# Side chains for a binder to an ArnR1-like winged helix domain

A lone histidine, flanked by leucines and positively charged side chains, marks a largely helical site on an ArnR1-like winged helix-turn-helix domain-containing protein. That protein is the target of a 67-residue minibinder with two helices.

Target sequence: MFKRGGVEKFLLTFIRYNARELPQHKIIDFAGSGSFYQNVEHLKRLGLIEETVCFSEEKGVRVKCVRLTDKGVQVVERLRELRELVFGRPL

Starting binder: EEFLTEKKIYKALLALIDLARFFASIFRENEDEDEDEEEPLFIILFLAEEFELVMRAYRRYLRRNRR

Modelled complex:
């Protein structure tokens, strides 16, 4: 079940860091672990994200990462535009 | 110093409609697989939250512009 604000925070993490691919731990830090694990499968099924492995500068090793698909980028960009219009800034 | 105008509220609503149309196209593409009914509900609830953000901003605009 979708929790209020959880999916938005998941996606806002990519805006916050201005990135298409992020270590999983950064998303968890920003959005919360419950929100992350609850929504990651929904977003994968919608074809908006994929799970990858990438280098974490914070941890100094390769870690689990989440990458936006082409569709995911389009959703995030639309969310960015909406929030900029409403709040005067993307985040 | 940025403030909302009726024009920006209209643009925000158009952006929300565009986002909704984009989700609809994604959902249609996934019809070839058995999708959980949760995905349409997930999308509807997300869009409703975004709509509420826009409407709260619009109500703030109305309060600031003398009634």
């Amino acid at each position: 079940m979708f929790k209020r604000g959880g999916v938005e925070k998941f996606l806002l993490t990519f805006i916050r860091y201005n990135a298409r691919e992020l270590p999983q731990h950064k998303i968890i830090d920003f959005a919360g672990s419950g929100s992350f694990y609850q929504n990651v499968e929904h977003l994968k099924r919608l074809g908006l994200i994929e799970e990858t492995v990438c280098f974490s500068e914070e941890k100094g090793v390769r870690v689990k990462c989440v990458r936006l698909t082409d569709k995911g980028v389009q959703v995030v960009e639309r969310l960015r535009e909406l929030r900029e219009l409403v709040f005067g800034r993307p985040l | 110093e940025e403030f909302l105008t009726e024009k920006k509220i209209y643009k925000a609503l158009l952006a929300l409609i565009d986002l909704a149309r984009f989700f609809a196209s994604i959902f249609r593409e996934n019809e070839d697989e058995d999708e959980d009914e949760e995905e349409p509900l997930f999308i509807i609830l997300f869009l409703a939250e975004e709509f509420e953000l826009v409407m709260r901003a619009y109500r703030r605009y109305l309060r600031r512009n003398r009634r």

All structures here are models, and every gain, loss or tie in binding is computed rather than measured. Each round makes one substitution in the working design, the best binder so far, and compares the result with it.

## Round 1: serine in place of Phe22

What does a small polar residue do at this position in the binder's first helix?

Prediction: Binding is far weaker. Phe22 lies against the target's Gln74, Val75 and Arg78, whereas the serine variant cannot be placed reliably. Serine probably leaves bare the nonpolar surface that the ring covers. Phe22 stays.

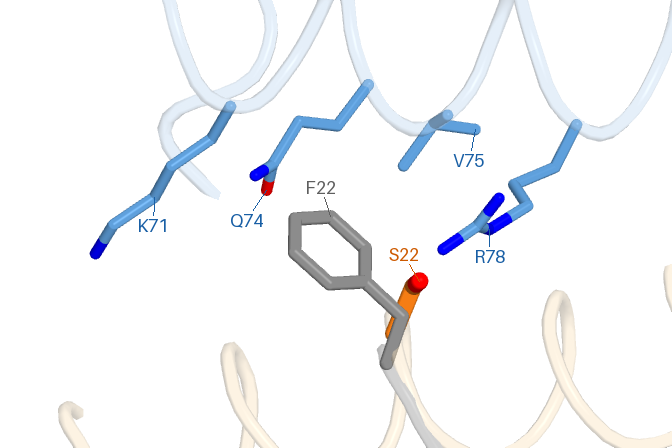
Serine (orange) in place of Phe22 (gray), with the target's Lys71, Gln74, Val75 and Arg78 (blue). Here and below, any dashes link polar atoms that lie close in one sampled model; the discussion ignores those that don't recur across predictions.

## Round 2: tryptophan in place of Phe22

How does a larger ring fare at the same position?

Prediction: This variant scores far below the working design, again without a dependable bound model. Tryptophan may be too bulky for the space along the target's Gln74, Val75 and Arg78. Both results suggest a need for a ring of phenylalanine's size.

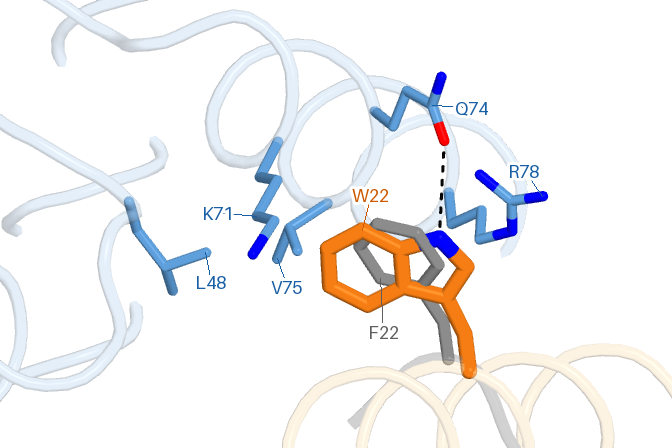
Tryptophan in place of Phe22, with the target's Leu48, Lys71, Gln74, Val75 and Arg78.

## Round 3: histidine in place of Glu2

What follows from this substitution in the binder's opening loop?

Prediction: Affinity is higher, and His2 joins the working design. Glu2 has no lasting hold on the target. Histidine hydrogen-bonds to the backbone of the target's Leu85, Val86 and Gly88 and rests against Phe87 and Gly88. Elsewhere, the binder's Glu39 gains packing with the target's Arg45, and its Leu53 with Phe87.

Backbone carbonyls are often exposed where a helix ends. Histidine can donate hydrogen bonds to them while charged glutamate cannot, which may explain the gain.

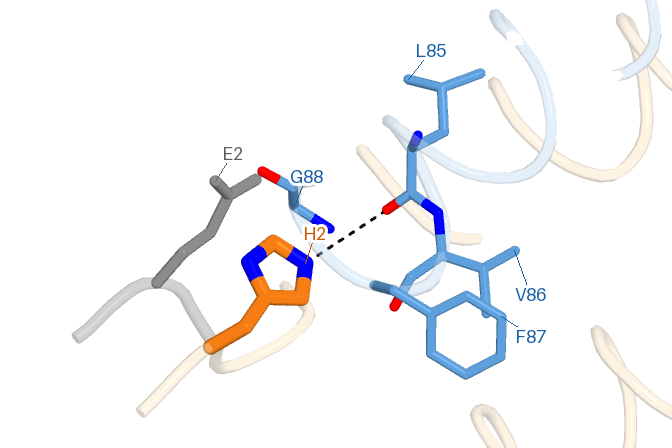
Histidine in place of Glu2, with the old binder laid onto the new pose beside the target's Leu85, Val86, Phe87 and Gly88.

## Round 4: arginine in place of Leu41

What is the effect of a positive charge here in the binder's second helix?

Prediction: Binding is essentially unchanged. Neither side chain touches the target consistently, so the charge probably has little to act on. Leu41 stays.

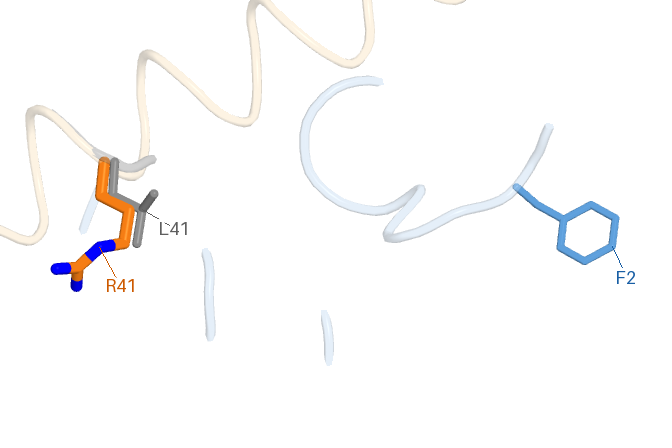
Arginine in place of Leu41, with the target's Phe2.

## Round 5: isoleucine in place of Leu45

How does leucine's isomer compare, one turn farther along?

Prediction: The two designs score about level. Leu45 leans on the target's Phe2, and isoleucine gives up that contact, which therefore seems to matter little. Leucine is retained.

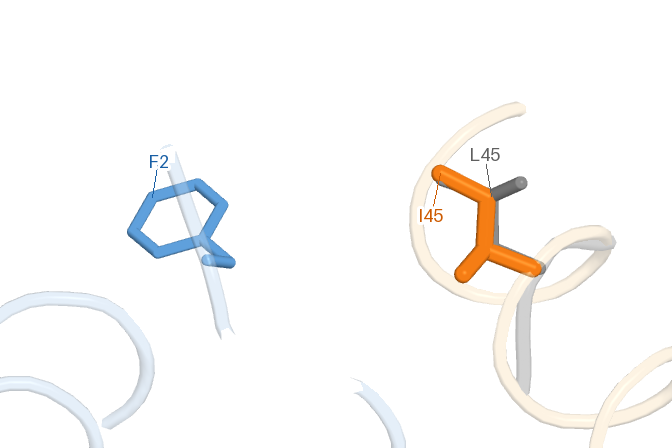
Isoleucine in place of Leu45, with the target's Phe2.

## Round 6: isoleucine in place of Ala12

What does extra nonpolar bulk do early in the first helix?

Prediction: The variant is far inferior by the score. Ala12 only grazes the target's Leu82, Leu85 and Val86. Isoleucine presses against the last two, and the binder's Ala15 and Leu16 now reach Leu82.

However, the binder's Leu4 loses the target's Val86, its Phe22 loses Lys71, and its Glu39 loses a hydrogen bond to His42. Such scattered losses suggest that the bulk shifts the whole binder. Ala12 stays.

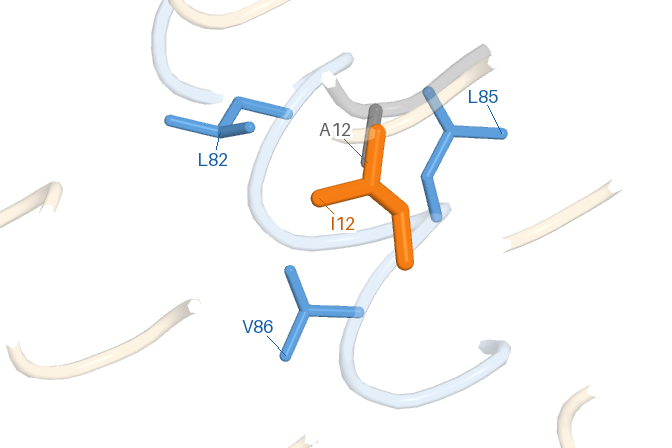
Isoleucine in place of Ala12, with the target's Leu82, Leu85 and Val86.

## Round 7: methionine in place of Phe42

How does a flexible chain compare with a ring in the second helix?

Prediction: Binding is much stronger, and Met42 is carried forward. Phe42 contacts the target's Val7, Asn39, His42, Leu43 and Leu46. Methionine keeps Val7 and His42, releases the others and reaches the target's Phe2, as the binder's Leu41 now does too.

The ring has more partners, yet it may fit awkwardly among them. A smaller side chain could let the helix settle more comfortably.

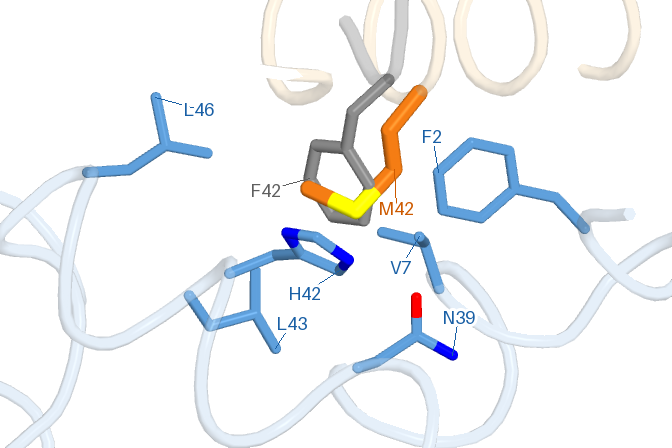
Methionine in place of Phe42, with the target's Phe2, Val7, Asn39, His42, Leu43 and Leu46.

## Round 8: alanine in place of Ile26

What happens when this first-helix side chain is trimmed?

Prediction: The variant is expected to be a much weaker binder, and its placement is uncertain. In the working design, Ile26 only brushes the target's Leu46, Leu48 and Lys71, too lightly to explain the loss. It may instead support neighbouring binder side chains, and it is kept.

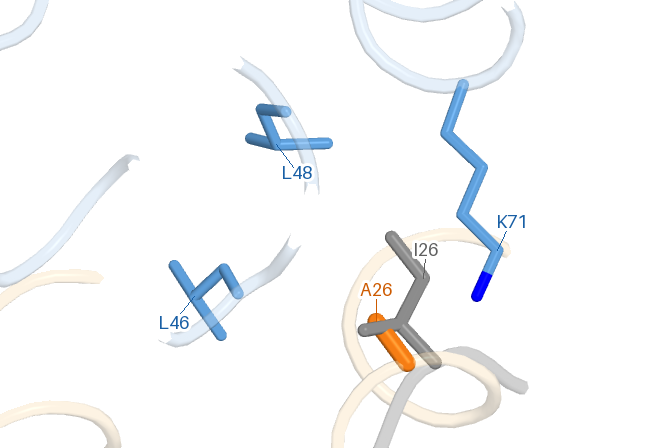
Alanine in place of Ile26, with the target's Leu46, Leu48 and Lys71.

## Round 9: valine in place of Glu39

How does a short nonpolar residue compare with an acid early in the second helix?

Prediction: Affinity is lower. Glu39 forms a salt bridge with the target's Arg45, hydrogen-bonds to His42, and lies against both as well as Leu46. Valine keeps only the packing with His42 and Leu46. The missing polar links are the likely cost, and Glu39 remains.

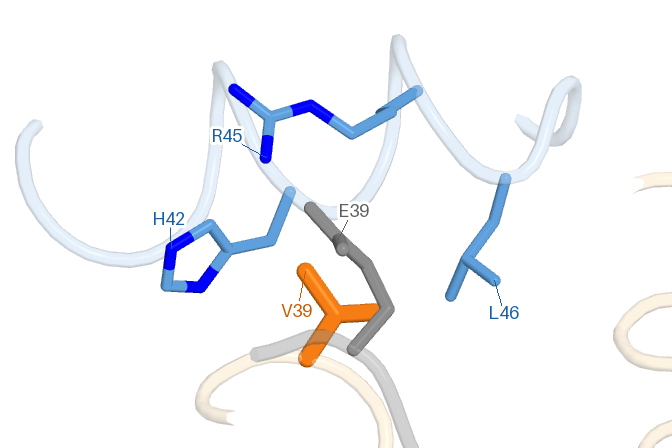
Valine in place of Glu39, with the target's His42, Arg45 and Leu46.

## Round 10: leucine in place of Phe23

What comes of exchanging this first-helix ring for a branched chain?

Prediction: Leucine scores below phenylalanine. Phe23 spans the target's Leu48 and Val75, while leucine reaches only Val75. The binder's Phe22 also loses the target's Lys71, and its Phe27 loses Leu46.

New contacts apparently fail to compensate: the binder's Ala15 meets the target's Leu82, its Ile26 meets Lys71, and its Asn30 hydrogen-bonds to the backbone of Leu46. Phe23 stays.

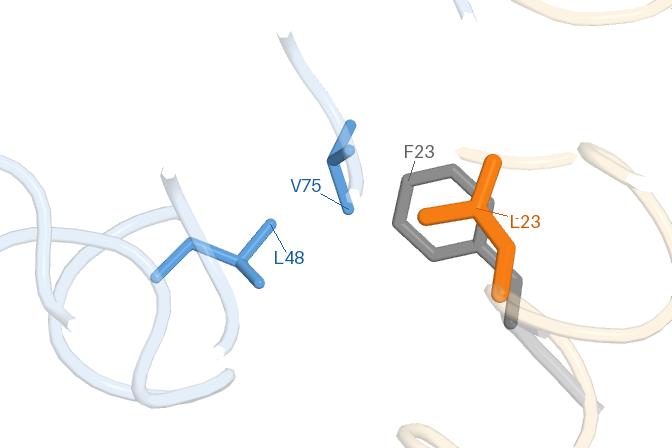
Leucine in place of Phe23, with the target's Leu48 and Val75.

## Round 11: isoleucine in place of Leu53

What does moving the branch point do later in the second helix?

Prediction: Affinity holds about steady. Leu53 touches the target's Val86 and Phe87, and isoleucine touches only Phe87. Either nonpolar shape seems adequate, and leucine is kept.

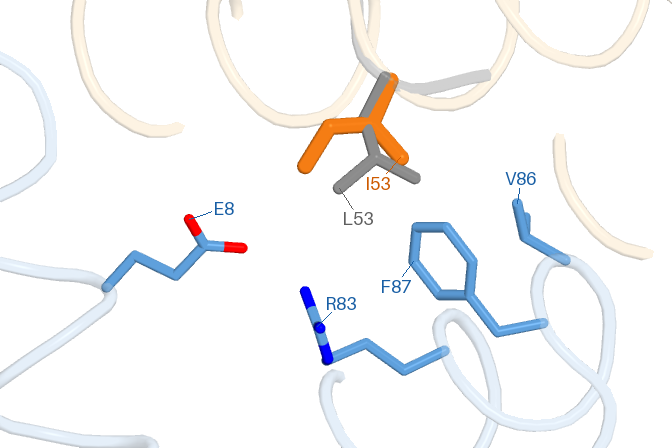
Isoleucine in place of Leu53, with the target's Glu8, Arg83, Val86 and Phe87.

## Round 12: arginine in place of Leu41

How does this substitution fare with methionine as its neighbour?

Prediction: The score again hardly moves. Leu41 now rests on the target's Phe2, and arginine drops that contact. The binder's Glu38 picks up Phe2 instead, perhaps offsetting the loss. The working design is unchanged.

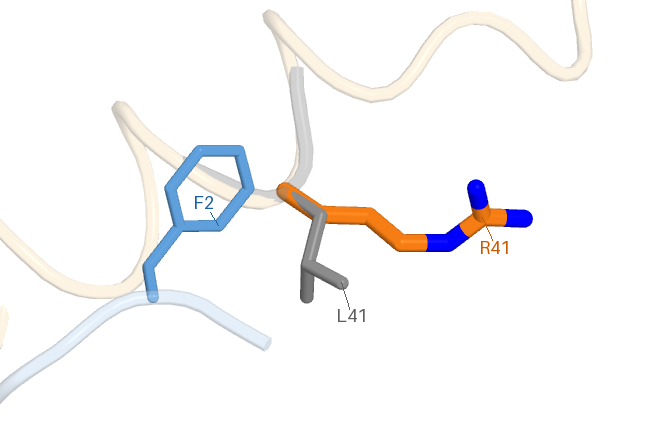
Arginine in place of Leu41, with the target's Phe2.

## Round 13: isoleucine in place of Glu50

What results from removing a negative charge midway along the second helix?

Prediction: Binding is far weaker, and no trustworthy complex emerges. Glu50 lies against the target's Leu82 but also near the like-charged Glu8, so removing its charge might seem helpful. The contacts do not explain the result, though isoleucine's branching close to the backbone may fit poorly. Glu50 stays.

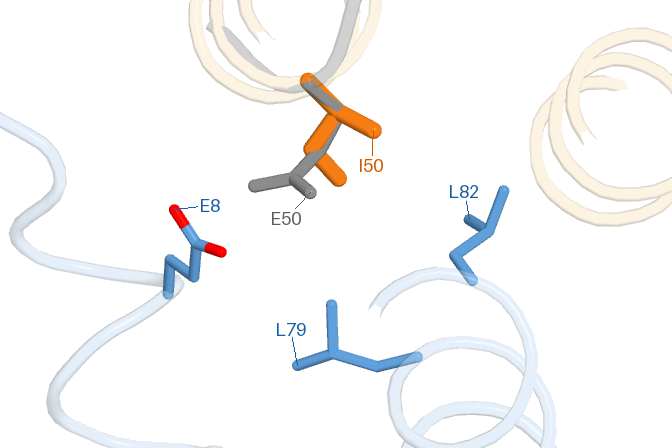
Isoleucine in place of Glu50, with the target's Glu8, Leu79 and Leu82.

## Round 14: valine in place of Met42

What does a shorter side chain do at binder position 42?

Prediction: Valine is expected to bind about as well as methionine. It keeps the target's Phe2 and His42 while losing Val7. The advantage over phenylalanine therefore probably comes from shedding the ring or meeting Phe2, rather than from anything unique to methionine. Met42 is retained.

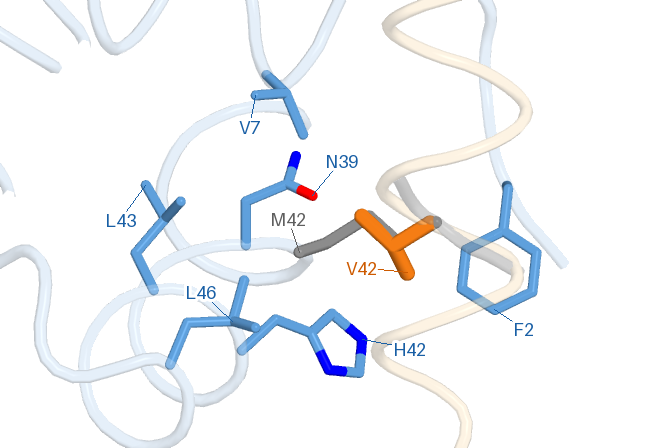
Valine in place of Met42, with the target's Phe2, Val7, Asn39, His42, Leu43 and Leu46.

## Round 15: lysine in place of Ile43

How is a positive charge received at the next position?

Prediction: This variant is greatly inferior by the score and has no reliable bound arrangement. Ile43 sits against the target's Leu46. Lysine probably forces a charge into a nonpolar contact, where shedding its water is costly. Ile43 remains.

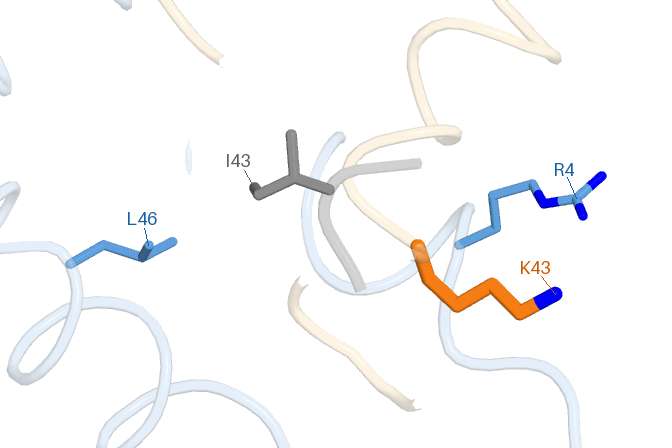
Lysine in place of Ile43, with the target's Arg4 and Leu46.

## Round 16: tryptophan in place of Phe23

What does a double ring do at binder position 23?

Prediction: Affinity is much lower, and the model cannot settle where the binder sits. Phe23 fits against the target's Leu48 and Val75, where tryptophan may be too large, just as leucine seems too short. Phenylalanine is kept.

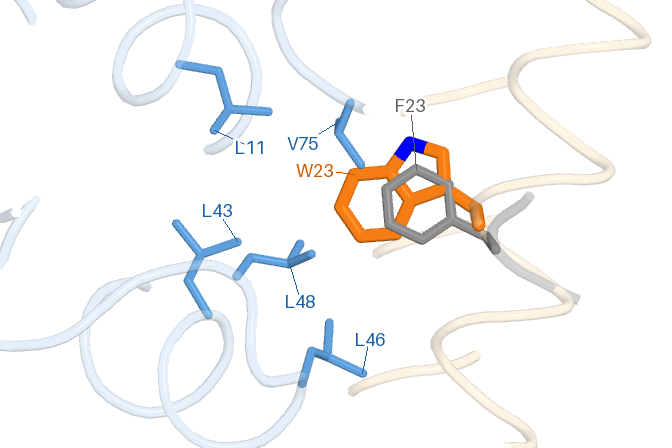
Tryptophan in place of Phe23, with the target's Leu11, Leu43, Leu46, Leu48 and Val75.

## Round 17: glycine in place of Arg56

What follows from removing a side chain late in the second helix?

Prediction: Binding is about the same. Arg56 sits near the target's like-charged Arg4, while glycine makes no lasting contact, and the binder's Glu38 gains the target's Phe2. Either the repulsion is minor or glycine's tendency to loosen helices cancels the relief. Arg56 stays.

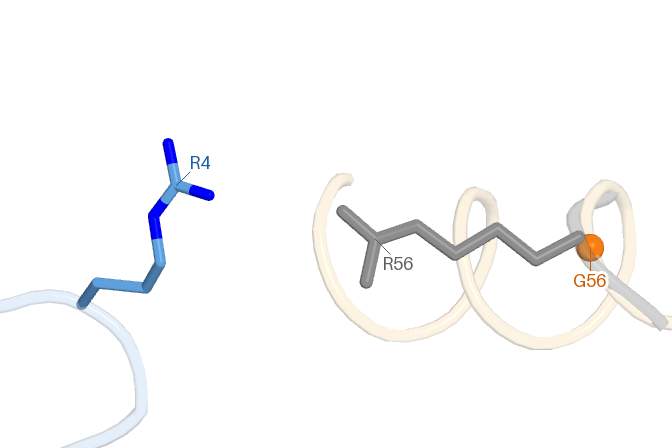
Glycine in place of Arg56, with the target's Arg4.

## The resulting design

The best design carries histidine in place of Glu2 and methionine in place of Phe42. Its interface is modelled with confidence, and its predicted binding is far stronger than the starting binder's.

Final binder: EHFLTEKKIYKALLALIDLARFFASIFRENEDEDEDEEEPLMIILFLAEEFELVMRAYRRYLRRNRR

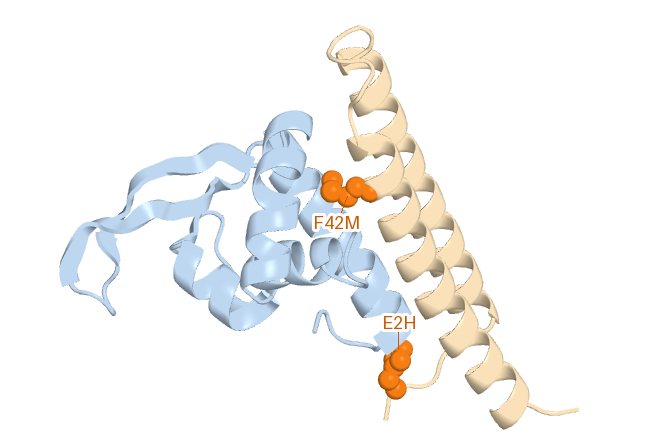
The whole final complex, with the target pale blue, the binder pale orange and the side chains that differ from the start as orange spheres.

## What this target wants from a binder

On the binder's first helix, the predictions favor phenylalanines at 22 and 23, covering the target's Val75 and its surroundings, with isoleucine at 26 and a small residue at 12. In the opening loop, they favor histidine at 2, bonding to the backbone where the target's last helix ends.

On the second helix, they favor glutamate at 39 facing the target's His42 and Arg45, a modest nonpolar chain such as methionine or valine at 42, and isoleucine at 43 against the target's Leu46. Glutamate at 50 is preferred to isoleucine despite the nearby like charge.

Binder positions 41, 45, 53 and 56 tolerate the substitutions tried. The modelled salt bridges from the binder's Asp18 and Glu29 to the target's Arg78 and Lys71 remain untested.

The predictions argue against shrinking or enlarging the rings at binder positions 22 and 23, trimming 26, adding bulk at 12, and placing a ring at 42 or lysine at 43. They also argue against trading the acids at 39 and 50 for branched nonpolar residues.